A nanobody against a Por secretion system sorting domain-containing protein

Our target is a Por secretion system C-terminal sorting domain-containing protein from Bacillota, or possibly one domain of it.

Target sequence: MITAFSELNKEPAVEVTVNGMKMDITATPVAGTSIKTIEVLKDGASLKKVNYKSSYSYTANSAGVYTVKVTSSNKDVTTKEVTIE

The site is rich in lysine. Its strands contribute Lys36, Lys49, Asn51, Lys69 and Lys75, and its loops add Gly32, Thr33, Ser34, Tyr52, Ser73 and Asn74.

We begin with this nanobody: EVQLVESGGGLVQPGGSLRLSCAASGFTISGYDMAWFRQAPGKEREFVAESTTDGDPHYGASVVGRFTMSRDDSKNTVYLQMNSLRAEDTAVYYCAADNPSISSEEYDYWGQGTLVTVSS

The two are predicted to dock like this:
């Protein structure tokens, strides 16, 4: 009963737009939360991490599959795989 | 044993101020992101503020400009100065701690909460 309201979608909404080697990342927090981190990874290695920003642009140095990991202030996580060709 | 104990809650009139404290024992806050959350009856828990390990505080949109978080590592304590209080700030306020070196789905430690009531 006490958690009925907490069962709504709590993960941040994440959109990534790719232009060439550039990823434009936009994260929209769920009400009552903030975006704690946006992190770009490749092969499990963190390439860039920014704190308390809802948008970020990352320019990749090489083609490949990248992971965008967005963590909310509640620790809820959304991940997106991004292919740079 | 690990504890976070909040204090300083109470009844205050709209426009008033309160200062909350959260004293930690069983661990040292200097290595942790420390945060404040609140939950009003019938509502979801809401992020209020966080002081990362580098000490820069960040605030939820509903409180930015009115609340100020600080930490005193020598006293193993964090504080929340709440100014310009409104009725919608009425909630139980919780202190939480997160070790940023460990990937986790939840904050590591939580306090029991302290009640703040903003009412005429």
């Amino acid at each position: 009963m006490i958690t009925a309201f907490s069962e709504l979608n709590k993960e941040p909404a994440v959109e990534v737009t790719v232009n060439g080697m550039k990823m434009d990342i936009t994260a929209t927090p769920v009400a009552g939360t903030s975006i704690k981190t946006i992190e770009v990874l490749k092969d499990g290695a963190s390439l860039k991490k920014v704190n308390y920003k809802s948008s970020y642009s990352y320019t990749a140095n090489s083609a490949g599959v990248y992971t965008v990991k967005v963590t909310s202030s509640n620790k809820d996580v959304t991940t997106k795989e991004v292919t740079i060709e | 044993e690990v504890q976070l104990v909040e204090s300083g809650g109470g009844l205050v009139q709209p426009g008033g101020s309160l200062r909350l404290s959260c004293a930690a024992s069983g661990f040292t806050i200097s290595g942790y992101d420390m945060a404040w959350f609140r939950q009003a009856p019938g509502k979801e828990r809401e992020f209020v503020a966080e002081s990362t390990t580098d000490g820069d505080p960040h605030y939820g949109a509903s409180v930015v400009g009115r609340f100020t978080m600080s930490r005193d590592d020598s006293k193993n304590t964090v504080y929340l100065q709440m100014n310009s209080l409104r009725a919608e700030d009425t909630a139980v306020y919780y202190c939480a701690a997160d070790n940023p070196s460990i990937s986790s789905e939840e904050y590591d430690y939580w306090g029991q909460g302290t009640l703040v009531t903003v009412s005429s």

Residues are numbered sequentially along each chain, without an antibody numbering scheme. All the structures and outcomes we discuss are computed, and none is measured in an experiment. Each variant adds a mutation to the best design so far, which we call the reference, and is compared with it.

1. We start in the binder's CDR3, with asparagine in place of Asp98, which forms salt bridges with the target's Lys36 and Lys75. Predicted affinity decreases, and the variant has no reliable pose. Asparagine keeps the size but removes the charge, so the charge probably matters between these lysines.

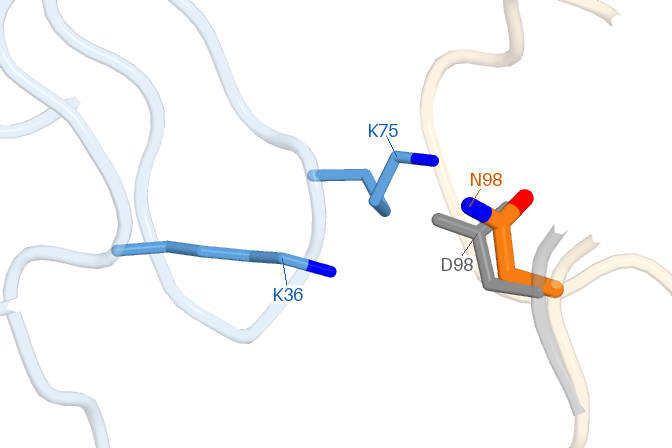
Asparagine (orange) in place of Asp98 (gray), overlaid on the reference pose, with the target's Lys36 and Lys75 (blue). Here and below, any dashes link polar atoms that lie close in one sampled model; the discussion ignores those that don't recur across predictions.

2. Next comes leucine in place of Glu105, a CDR3 residue that only grazes the target's Asn74 and Lys75. The mutation is predicted to be neutral, and we keep the reference. Leucine brushes the same residues, suggesting that the glutamate adds little here.

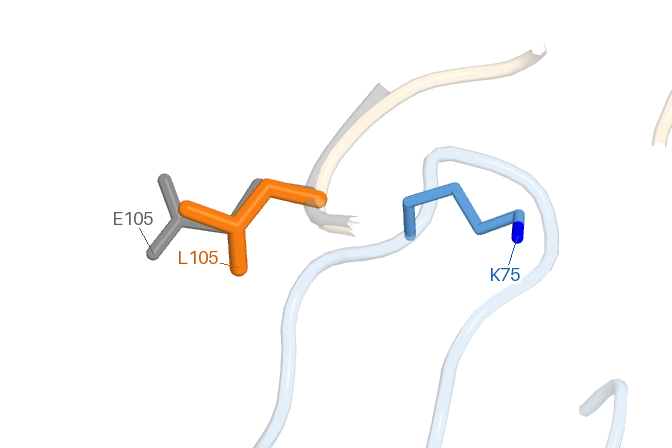
Leucine in place of Glu105, with the target's Lys75.

3. One position back, we put alanine in place of Ser104, which makes a backbone hydrogen bond to the target's Lys75. Computed binding goes down, and the placement of the nanobody becomes uncertain. Alanine retains the backbone, so that contact alone does not explain the loss. Perhaps the serine hydroxyl helps shape the loop.

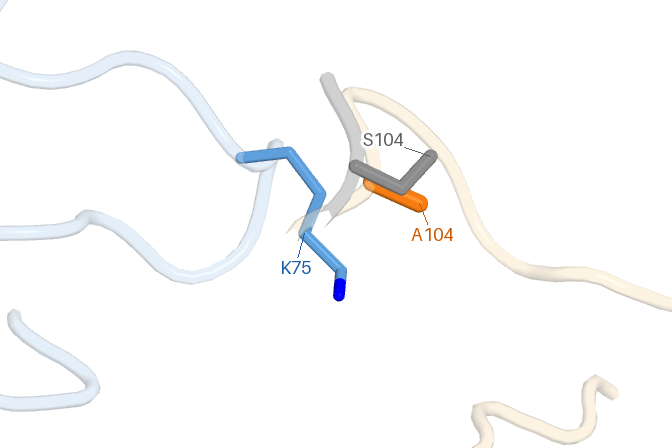
Alanine in place of Ser104, with the target's Lys75.

4. Now consider glycine in place of Tyr107. This CDR3 tyrosine hydrogen-bonds to the backbone of the target's Ser73 and lies against Lys75. The variant is a poorer predicted binder, without a dependable pose. Glycine offers neither a hydroxyl nor a ring, and probably leaves a gap.

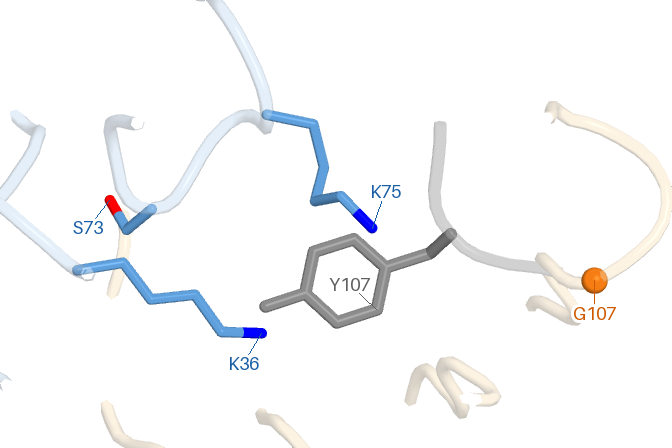
Glycine in place of Tyr107, overlaid on the reference pose, with the target's Lys36, Ser73 and Lys75.

5. This variant has arginine in place of Ser101, a CDR3 residue with no lasting target contact. Predicted affinity is essentially unchanged, so the reference stays. Arginine finds no stable partner either, and presumably has room away from the target.

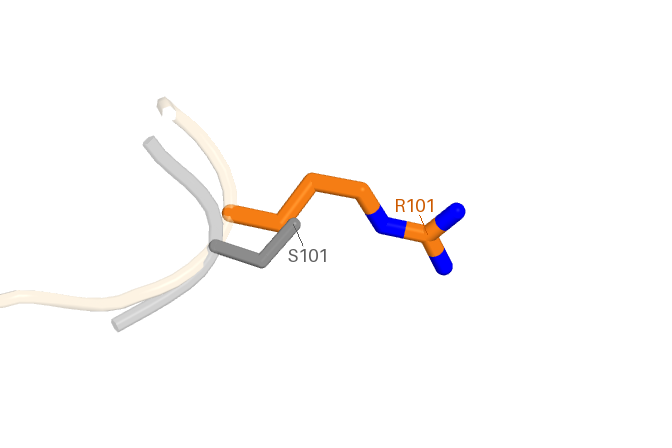
Arginine in place of Ser101, with no target residue near enough to show.

6. Next door we try aspartate in place of Ile102, which also lacks a consistent target contact. The mutation is predicted to be deleterious, and no clear pose emerges. The contacts offer no explanation, though a hydrophobic residue here may support the loop's own structure.

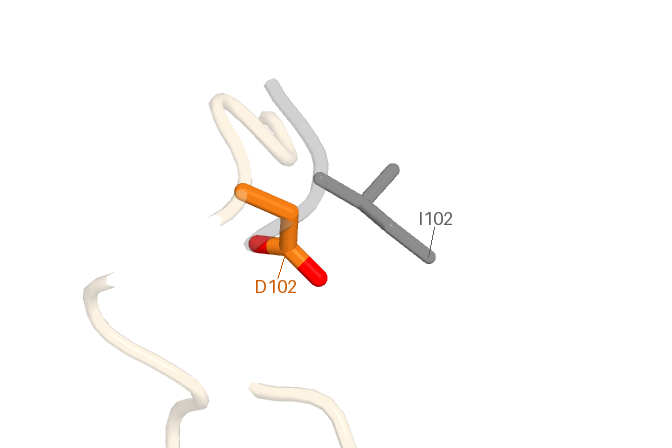
Aspartate in place of Ile102, with no target residue in range.

7. Still in CDR3, we put aspartate in place of Asn99, another residue without a regular partner on the target. This is predicted to impair binding, and the pose is unresolved. The cause is unclear, but adding acid near a lysine-rich site is evidently not enough.

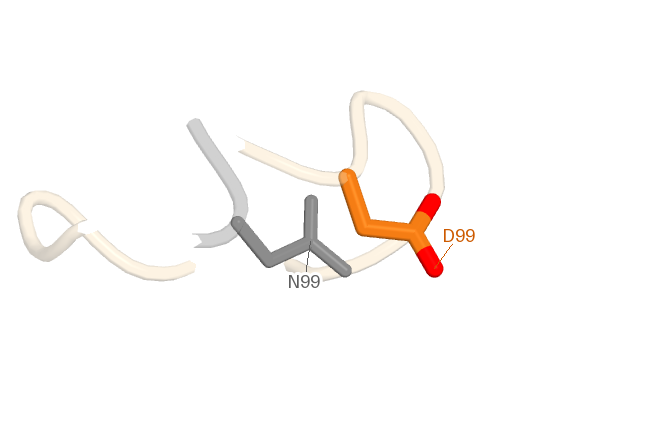
Aspartate in place of Asn99, with no target residue close by.

8. We move to CDR2, with arginine in place of Glu50. The glutamate forms a salt bridge with the target's Lys36, and both hydrogen-bonds to and rests against Tyr52. Predicted affinity decreases, with no trustworthy pose. A long, positive side chain likely crowds this spot and repels Lys36.

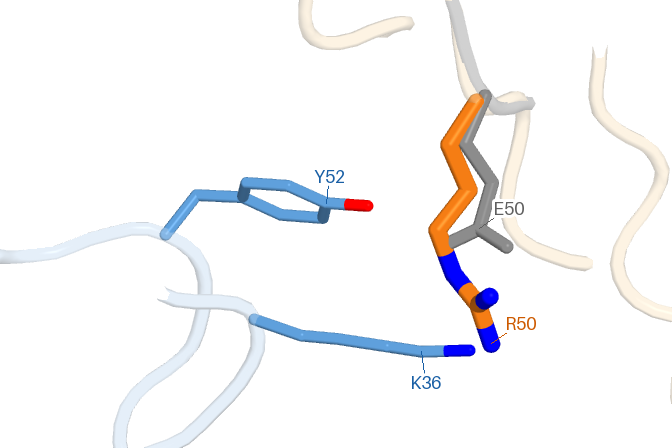
Arginine in place of Glu50, overlaid on the reference pose, with the target's Lys36 and Tyr52.

9. Also in CDR2, we try tyrosine in place of His58, which leans on the target's Tyr52. Computed binding goes down, and the complex cannot be modelled with confidence. The larger ring may fit poorly in the space histidine occupies.

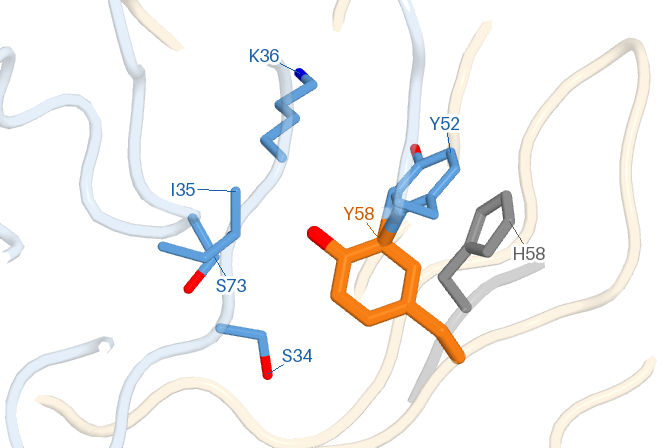
Tyrosine in place of His58, with the target's Ser34, Ile35, Lys36, Tyr52 and Ser73.

10. Back in CDR3, we put arginine in place of Glu105, with its glancing contacts to the target's Asn74 and Lys75. The mutation is predicted to be beneficial, and this variant becomes the reference. Arginine settles against the target's Val77. Since leucine made no difference, the gain probably comes from arginine's reach or positive charge rather than from simply removing the acid.

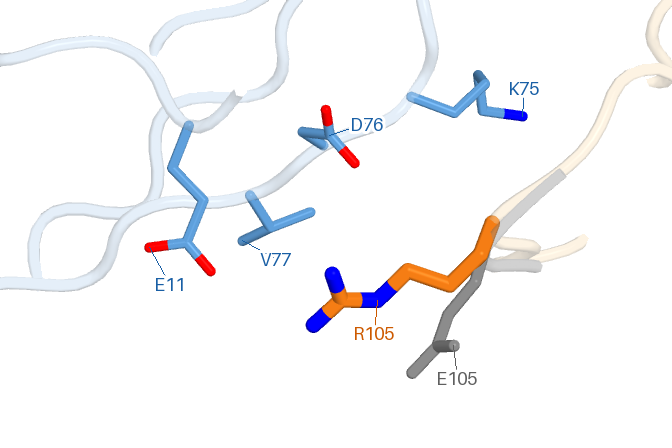
Arginine in place of Glu105, with the target's Glu11, Lys75, Asp76 and Val77.

11. In CDR1, we test glutamate in place of Asp33, which forms a salt bridge with the target's Lys36. The result is a poorer predicted binder, whose pose is uncertain. The charge is the same, so the extra methylene may misplace it in these surroundings, where the binder's Glu50 engages the same lysine.

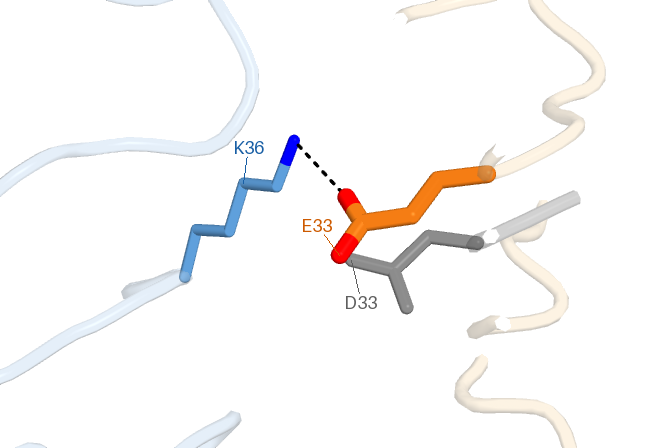
Glutamate in place of Asp33, with the target's Lys36.

12. At the same position, we try methionine in place of Asp33, the partner of the target's Lys36. Predicted affinity decreases sharply, and no convincing pose is found. Methionine adds length and cannot form a salt bridge, which may explain why the drop is larger than with glutamate.

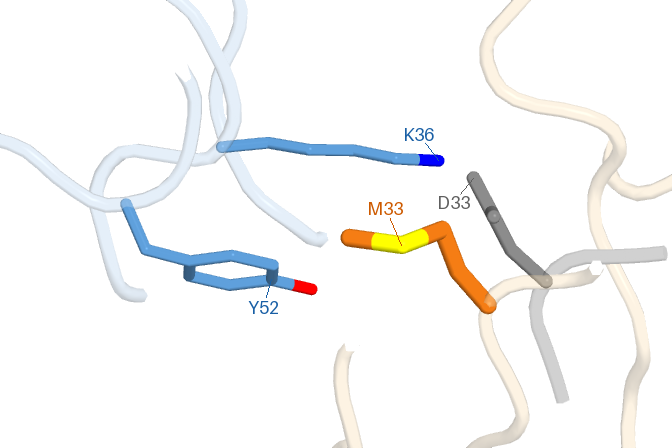
Methionine in place of Asp33, with the target's Lys36 and Tyr52.

13. We return to CDR2 with alanine in place of Glu50, which contacts the target's Lys36 and Tyr52. This is predicted to improve binding, and we adopt it alongside Arg105. Alanine gives up the salt bridge and hydrogen bond but still touches Tyr52. Elsewhere, the binder's His58 gains a hydrogen bond to Ser34, its Glu106 gains a backbone hydrogen bond to Lys75, and its Tyr107 meets Lys36. With Asp33 and Asp98 already serving Lys36, Glu50 may be surplus. A small side chain seems to let the surfaces settle together, which also fits the loss with arginine.

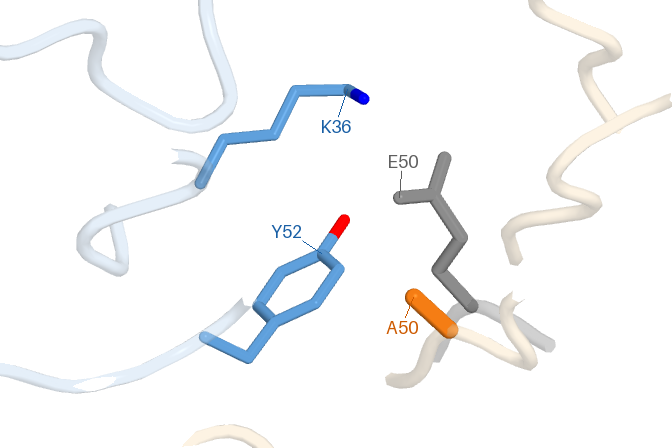
Alanine in place of Glu50, with the target's Lys36 and Tyr52.

14. Now we put alanine in place of Tyr107, which in this reference touches the target's Lys36, Ser73 and Lys75 and hydrogen-bonds to the Ser73 backbone. The mutation is predicted to be strongly deleterious, leaving no reliable pose. Alanine is less flexible than glycine, so the two losses together point to the missing tyrosine side chain.

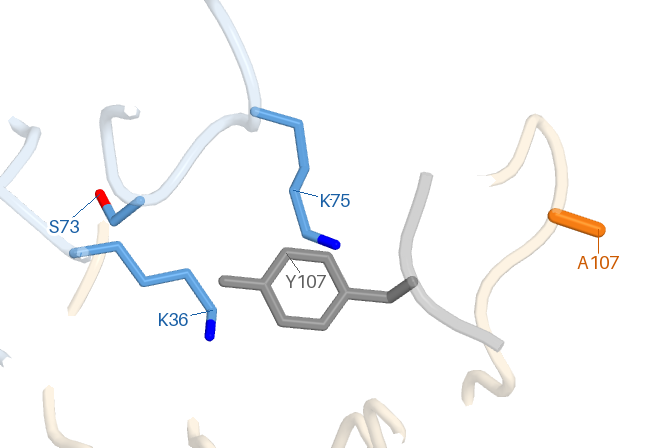
Alanine in place of Tyr107, overlaid on the reference pose, with the target's Lys36, Ser73 and Lys75.

15. We revisit glutamate in place of Asp33, which still pairs with the target's Lys36. Computed binding goes up, and this variant becomes the reference. Glutamate keeps the salt bridge and now also lies against the target's Tyr52 and hydrogen-bonds to it, although the binder's His58 loses its bond to Ser34. The only difference from variant 11 is Ala50. Removing Glu50 plausibly frees space and relieves repulsion, letting Glu33 take over its contacts.

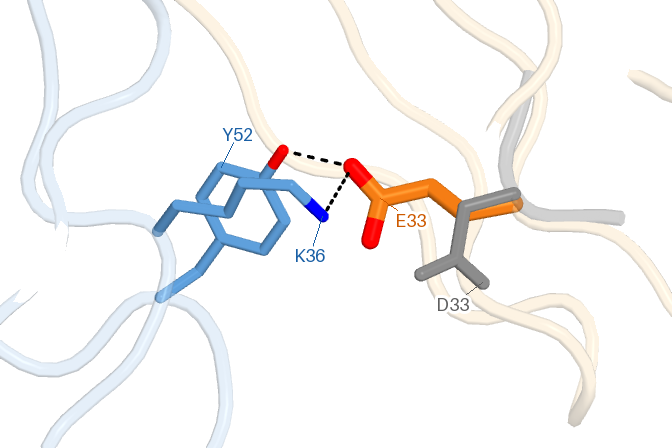
Glutamate in place of Asp33, with the target's Lys36 and Tyr52.

16. Here we have tyrosine in place of Asp98, the CDR3 residue bridging the target's Lys36 and Lys75. Predicted affinity decreases steeply, and the pose is ambiguous. As with asparagine, the missing charge is a likely cause, and the bulky ring may add a clash.

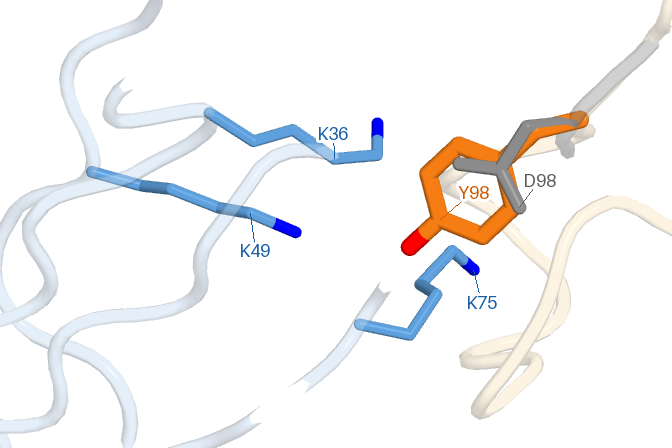
Tyrosine in place of Asp98, overlaid on the reference pose, with the target's Lys36, Lys49 and Lys75.

The best design overall is variant 15, carrying Glu33, Ala50 and Arg105. It is a far better predicted binder than the starting nanobody, and its interface is modelled with confidence.

Final sequence: EVQLVESGGGLVQPGGSLRLSCAASGFTISGYEMAWFRQAPGKEREFVAASTTDGDPHYGASVVGRFTMSRDDSKNTVYLQMNSLRAEDTAVYYCAADNPSISSREYDYWGQGTLVTVSS

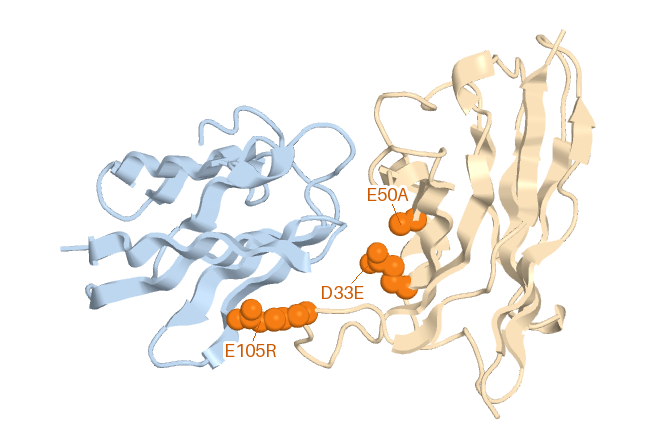
The final complex, with the target pale blue, the binder pale orange and the mutated side chains as orange spheres.

So what does this target want? The predictions favor well-placed acids for its Lys36 and Lys75: aspartate at binder position 98 to bridge both, and glutamate at 33, provided position 50 is small. They also favor tyrosine at 107, against Lys75 and bonded to Ser73, and serine at 104, which joins Glu106 in making backbone hydrogen bonds to Lys75.

The target's Tyr52 is the other hub, surrounded by the binder's Glu33, Phe47, Ala50, Thr52 and His58. Framework residue Phe47 also forms a backbone hydrogen bond with the target's Gly32, while CDR3 reaches Lys49 through Pro100 and Lys69 through Ser103, though none of these three binder positions is varied here. Arginine is favored at 105, even though its Val77 contact is not evident in the final model.

The predictions argue against uncharged residues at 33 or 98, a truncated side chain at 107, arginine at 50, tyrosine at 58, and aspartate at 99 or 102. Above all, they favor one well-fitted glutamate between the target's Lys36 and Tyr52 over two competing for that spot.